Scientist: The target is antibiotic biosynthesis monooxygenase from Streptomyces: MSTAPAPLPVVDRDDSGVTVLNRWVTAPPEEQRALADAVLAAWSRGEWPAGLLAVHTFVSTSGDTVFGWEQWTGDEALRAFGTAGGAGGVHAGGLGDAERAGRAGLDARIAAAAGGAQGPEPLLCRPHRSSVTGTRDVPTCIVITTFAFEEAAAARAWSDAVCHADATQPEPTPGGISRHFLIGLDGTQVLNYSEWLDEESHRTFLENPAQTPEWRKVEEFTGLTHGPGRRCRPHGGLTAPGGTAA

The starting nanobody, numbered sequentially, is: QVQLVETGGGLVQAGGSLRLSCVASGGTLSSYNMGWFRQAPGKERDFVAGIIWGDDFIYYQDSVKGRFTISRDNAKNTVYLQMNSLKPEDTAVYYCKASRGPFSLYSESNAVWGRGTLVTVSS

This is the structural model for those sequences.
Amino acid sequence: MSTAPAPLPVVDRDDSGVTVLNRWVTAPPEEQRALADAVLAAWSRGEWPAGLLAVHTFVSTSGDTVFGWEQWTGDEALRAFGTAGGAGGVHAGGLGDAERAGRAGLDARIAAAAGGAQGPEPLLCRPHRSSVTGTRDVPTCIVITTFAFEEAAAARAWSDAVCHADATQPEPTPGGISRHFLIGLDGTQVLNYSEWLDEESHRTFLENPAQTPEWRKVEEFTGLTHGPGRRCRPHGGLTAPGGTAA
Amino acid sequence: QVQLVETGGGLVQAGGSLRLSCVASGGTLSSYNMGWFRQAPGKERDFVAGIIWGDDFIYYQDSVKGRFTISRDNAKNTVYLQMNSLKPEDTAVYYCKASRGPFSLYSESNAVWGRGTLVTVSS
């Protein structure tokens, strides 16, 4: 049964300079939602880091994976969170949490709650390009996938070709809501975050691609390999206090 | 160029099981999307099961979901289709397909097909 929609990130917001995708593999799989809750709880306990815009979590429909999605204003804010500690770097909620400031403290709080889960395995990337349909449909299936390219120029070119194919096809892809492409810091990985009406819509797209020349070009692209990917359900999110709309 | 050979077909009574194998030579399956298709007499070739984006997406046609399992063993360069609770309507020639398309098993450019293996399910 469907549940009420959970908050989703605004992936193409113009104030996001860097995104961190974290992946945990849960063991046993039934602990997936508990881990996703623990991730959000761990973020909410400390002082909100400067330059963090939002955090969202997703749970895979396979039952074994949790994703965390952090949106940051830029590299400097992210680095500061990663190196917080020592004098002046405390982001604790006031309970003598100095050794838990920054990324190390966050990871420790998540690990304490996670049981046997493995992670996080982070991917750092920058927003690149989006294709959004403008439909009012509410997505129930989020697809998070990665691709590795032999060359950075190809990563950009392929991402652009997908968005172009969406824009030039005569009818919108049934049940497709959005695609967002982010490019890893070395330029050779592409993170694709896409929103679909439901899992069946995504499956149908994979089985029955549009037959336009533009989609054929996308489908015949070479020099890439698939990385990890999952269909997910939205789970929850947190946004920066007082300034999240900006 | 990769070449695919299916084995494991045969005659089986309804309710029985078969395991199909698709062995690749001349290339490495780990870099391909892999799928099983079938063609019943007088019908078009139809999708059965697929693995795309490495092992991260496994999907099935609705009529086989819960009965068939696709899996891959990269060390043996082999893809399997475990078929349980077989029905007479599963009677078909089963084909293995390898494709390099980023989103789809239906791409025909750079696709490779096996020769097929016949599965007959008697009532």

Colleague: All structures and changes in binding here are predictions, not measurements.

Scientist: How does arginine in place of the binder's Gly101 affect the favourability of binding?

Colleague: Predicted favourability goes down. This CDR3 glycine only grazes the target's Glu219, and the mutant has no reliable pose. Arginine may be too bulky, or the loop may need glycine's flexibility.

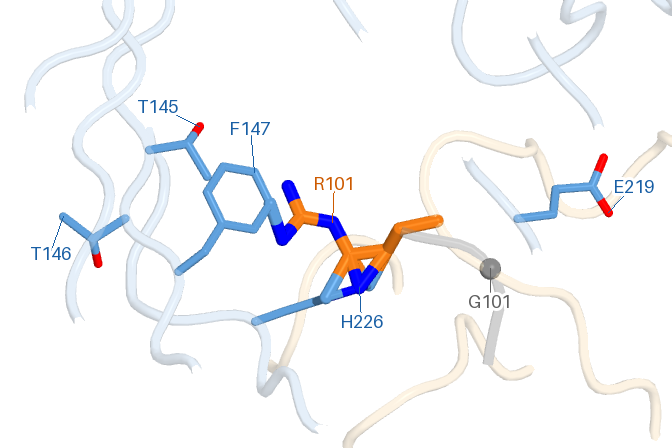
Arginine in place of Gly101 near target Phe147, Glu219 and His226, with the old side chain gray, the new orange and target residues blue. Here and below, any dashes link polar atoms that lie close in one sampled model; the discussion ignores those that don't recur across predictions.

Scientist: With phenylalanine in place of Tyr59 in CDR2, does the mutant retain, exceed or fall short of the baseline's binding?

Colleague: It is predicted to retain it. Either ring rests against the target's Glu207, suggesting the hydroxyl adds little. The baseline stays unchanged.

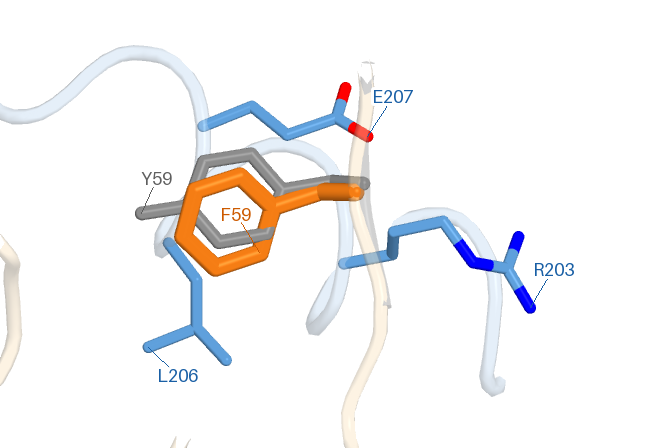
Phenylalanine in place of Tyr59, the old binder overlaid on the new pose, with target Arg203, Leu206 and Glu207.

Scientist: Is the binder improved by glutamine in place of Phe57 together with arginine in place of Ser107?

Colleague: It appears not; predicted binding worsens. Phe57 in CDR2 lies against the target's His202, Gly229, Arg230 and Arg231, while Ser107 in CDR3 hydrogen-bonds to its Glu220. The mutant's pose is uncertain, and either swap could be responsible.

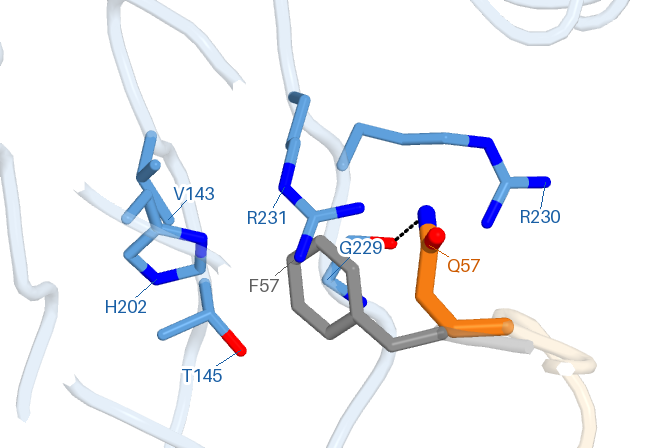
Glutamine in place of Phe57, with target His202, Gly229, Arg230 and Arg231.

Scientist: In what direction, if any, would alanine in place of Ser104 move binding?

Colleague: Downward, in the prediction. This CDR3 serine touches the target's Pro209, and alanine yields no dependable pose. That contact alone doesn't explain why the hydroxyl would matter.

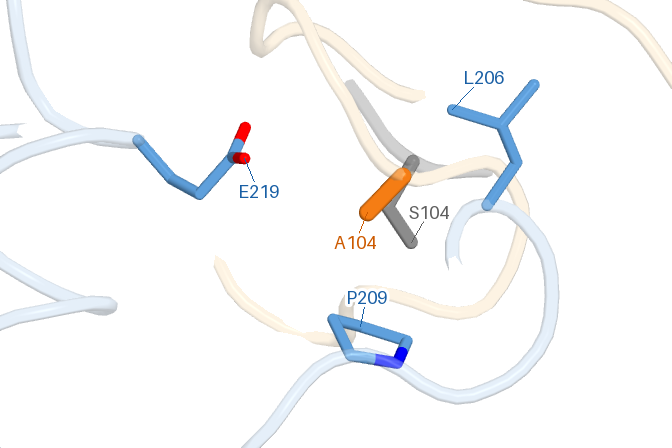
Alanine in place of Ser104, with target Leu206, Pro209 and Glu219.

Scientist: Should serine in place of Gly54 count as a gain-of-binding swap?

Colleague: Yes, it gains predicted binding. The CDR2 glycine merely brushes the target's His226, whereas serine hydrogen-bonds to its Arg230 and Gly229 backbone. Those bonds seem to outweigh binder Ile52 losing contact with target Leu206. This becomes the baseline.

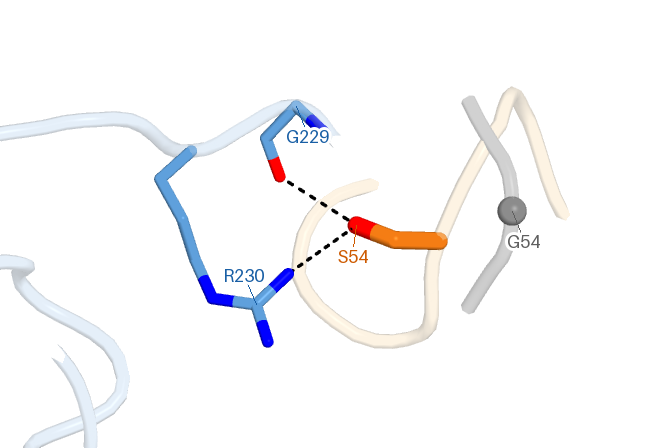
Serine in place of Gly54, the old binder overlaid on the new pose, with target Gly229 and Arg230.

Scientist: After threonine in place of Ser31 and isoleucine in place of Tyr59, how well does it bind?

Colleague: Better than before, by the prediction. Position 31 in CDR1 stays marginal, skimming the target's His226 instead of Thr225. Isoleucine keeps tyrosine's contacts with target Leu206 and Glu207 but drops Arg203, and the binder's framework Lys65 gains a salt bridge to Glu207. The smaller side chain may make room for that, though neither swap can be credited alone. Both carry forward.

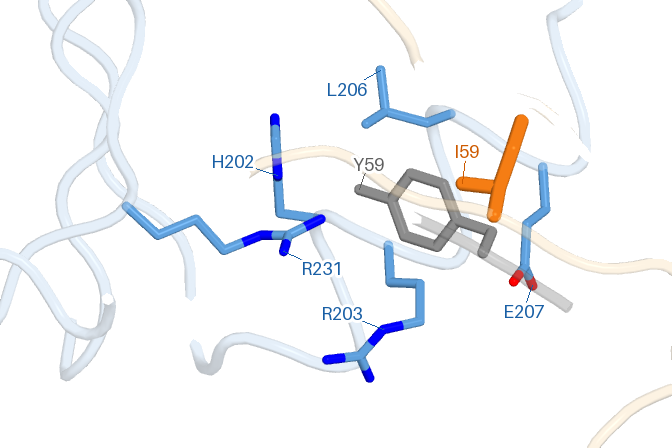
Isoleucine in place of Tyr59, with target Arg203, Leu206 and Glu207.

Scientist: How is the favourability of binding affected by glutamate in place of Asp56?

Colleague: It is computed to go up. This CDR2 aspartate forms a salt bridge with the target's Arg230 and a backbone hydrogen bond to its Arg231. Glutamate keeps both and, probably through its longer reach, also bonds to target Ser62 and both arginines' backbones. Binder Ile52 regains target Leu206, and binder Glu108 makes a backbone bond to target Glu220. Glu56 joins the baseline.

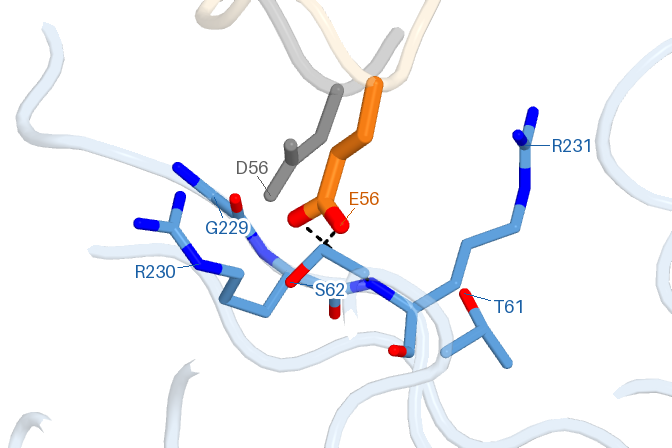
Glutamate in place of Asp56, with target Ser62, Arg230 and Arg231.

Scientist: Does threonine in place of Arg100 retain, exceed or fall short of the baseline's binding?

Colleague: It is expected to fall short. The CDR3 arginine lies against the target's Thr225, while threonine hardly reaches its Leu224. Binder Ser109 also loses a bond to the target's Glu220 backbone, and binder Asn110 leaves target Thr222, so the long side chain may help seat the loop.

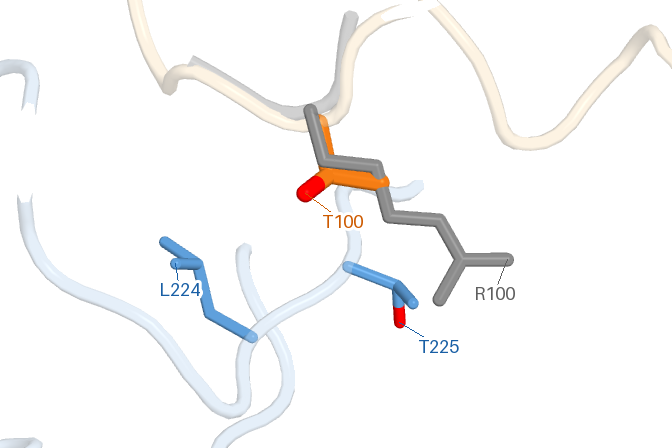
Threonine in place of Arg100, with target Leu224 and Thr225.

Scientist: Does alanine in place of Ser109 improve the binder?

Colleague: Apparently not; modelled binding weakens. This CDR3 serine hydrogen-bonds to both the side chain and backbone of the target's Glu220, whereas alanine only leans on it. Contacts also shift elsewhere, but the missing hydroxyl is the likeliest cause.

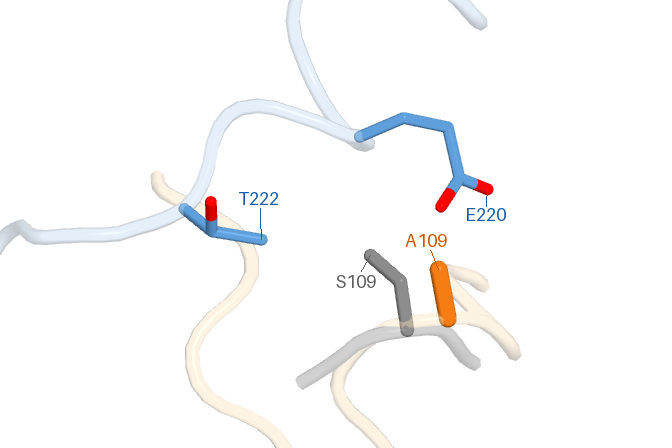
Alanine in place of Ser109, with target Glu220 and Thr222.

Scientist: Which way, if any, does binding move with tyrosine in place of Ile59 and phenylalanine in place of Pro102?

Colleague: The prediction moves downward. The restored tyrosine has no stable contact where isoleucine meets target Leu206 and Glu207. Pro102 in CDR3 nestles among target Phe147, Trp158, Val218, Glu219 and Leu224. Phenylalanine leaves Phe147 and Leu224 for Val162, Phe205 and Trp215, which line the pocket that binder Phe103 occupies in the baseline, and the pose shifts. The ring may displace the loop, but the swaps' effects can't be separated.

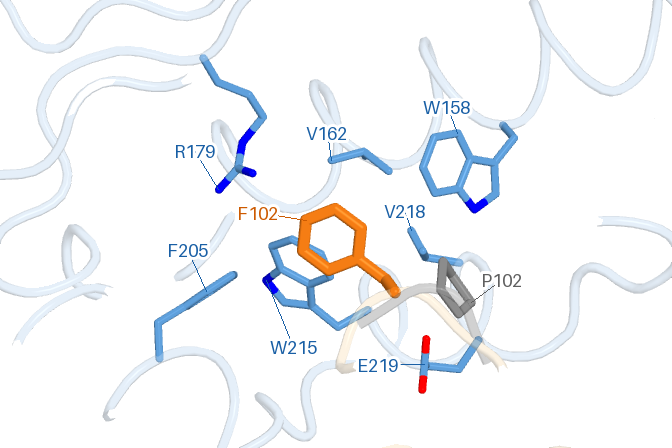
Phenylalanine in place of Pro102, with target Trp158, Val162, Phe205, Trp215 and Val218.

Scientist: Is tryptophan in place of Phe103 a gain-of-binding swap?

Colleague: No, it loses predicted binding. Phe103 fills that hydrophobic pocket, and its backbone bonds to target Glu219. Tryptophan additionally reaches target Phe147 and Leu206 but gives up Glu219, and binder Lys65 loses its salt bridge. The larger ring probably fits only by disturbing other contacts.

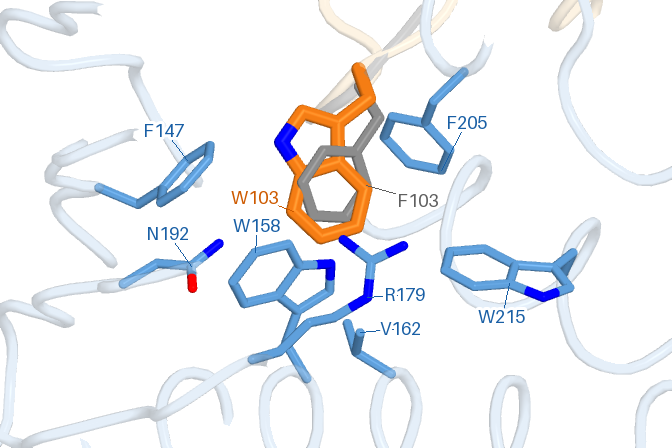
Tryptophan in place of Phe103, with target Phe147, Trp158, Val162, Phe205 and Trp215.

Scientist: How well does it bind after glutamine in place of Ser54?

Colleague: Probably less well, going by the model. Serine bonds to the target's Gly229 backbone, glutamine to its His226 backbone instead, and nearby binder Ile52, Glu56 and Phe57 each lose contact. With glycine also weaker, this spot seems to suit a short hydrogen-bond donor.

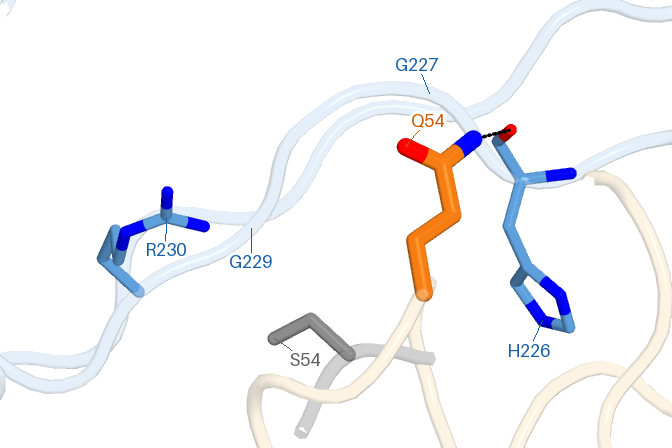
Glutamine in place of Ser54, with target His226, Gly229 and Arg230.

Scientist: What happens to the favourability of binding with aspartate in place of Glu56 and isoleucine in place of Phe57?

Colleague: It drops in the prediction. Aspartate keeps only faint contact where glutamate has a salt bridge and hydrogen bonds. Isoleucine holds target Leu206 and Arg231 but loses the ring's contacts with Val143, His202, Gly229 and Arg230. Aspartate is already the weaker choice in the earlier single swap, so isoleucine's share is unclear.

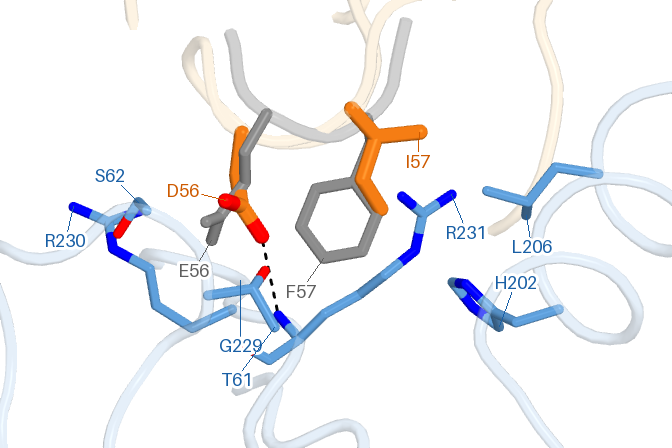
Isoleucine in place of Phe57 and aspartate in place of Glu56, with target Ser62, His202, Leu206, Arg230 and Arg231.

Scientist: With only arginine in place of Ser107, does the mutant retain, exceed or fall short of the baseline's binding?

Colleague: It is predicted to fall far short. Serine hydrogen-bonds to the target's Glu220 and Glu219 backbone. Arginine trades these for a bond to the target's Ala210 backbone and contact with Glu219, and lands near target Arg216. Binder Glu108 and Ser109 lose backbone bonds to Glu220 too. Charge repulsion and the disrupted network probably both contribute.

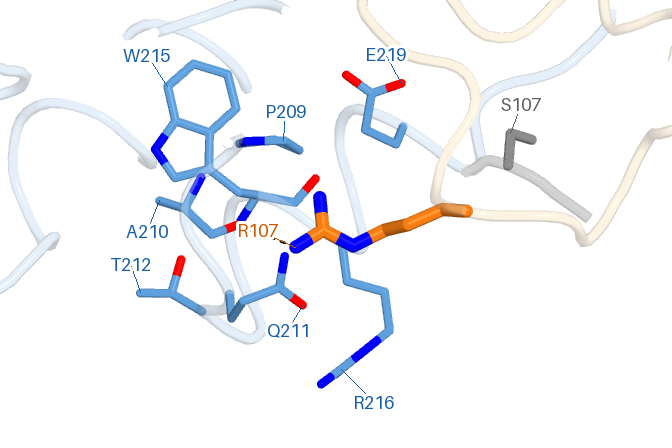
Arginine in place of Ser107, with target Ala210, Arg216 and Glu219.

Scientist: Which design is best overall?

Colleague: The baseline carrying Thr31, Ser54, Glu56 and Ile59. It has a confidently modelled interface and is predicted to bind far better than the start: QVQLVETGGGLVQAGGSLRLSCVASGGTLSTYNMGWFRQAPGKERDFVAGIIWSDEFIIYQDSVKGRFTISRDNAKNTVYLQMNSLKPEDTAVYYCKASRGPFSLYSESNAVWGRGTLVTVSS

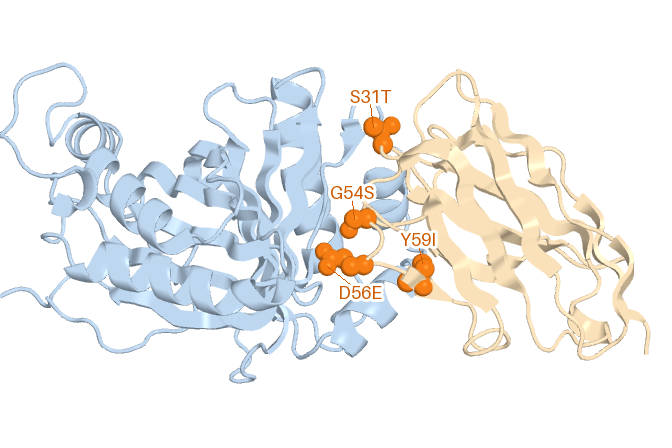
The final complex, target pale blue and binder pale orange, with side chains that differ from the start as orange spheres.

Scientist: What does this target want from a binder?

Colleague: In CDR3, the predictions favour Pro102 and Phe103 against the hydrophobic pocket around target Trp158, Phe205 and Val218. They also favour small hydroxyl side chains at 104, 107 and 109 along target Glu219 and Glu220, a long arginine at 100 and glycine at 101.

In CDR2, they favour a short donor at 54 for the target's Gly229 backbone and glutamate at 56 for its Arg230. The best design also sets Phe57 against target His202 and Arg231, and Ile59 beside the bridge from binder Lys65 to target Glu207, though neither is tested alone. Trp53, never swapped, covers target Thr145, Phe147 and His226.

They disfavour extra bulk at 54, 101 and 103, removing the hydroxyl at 104 or 109, and above all arginine at 107, beside the target's Arg216.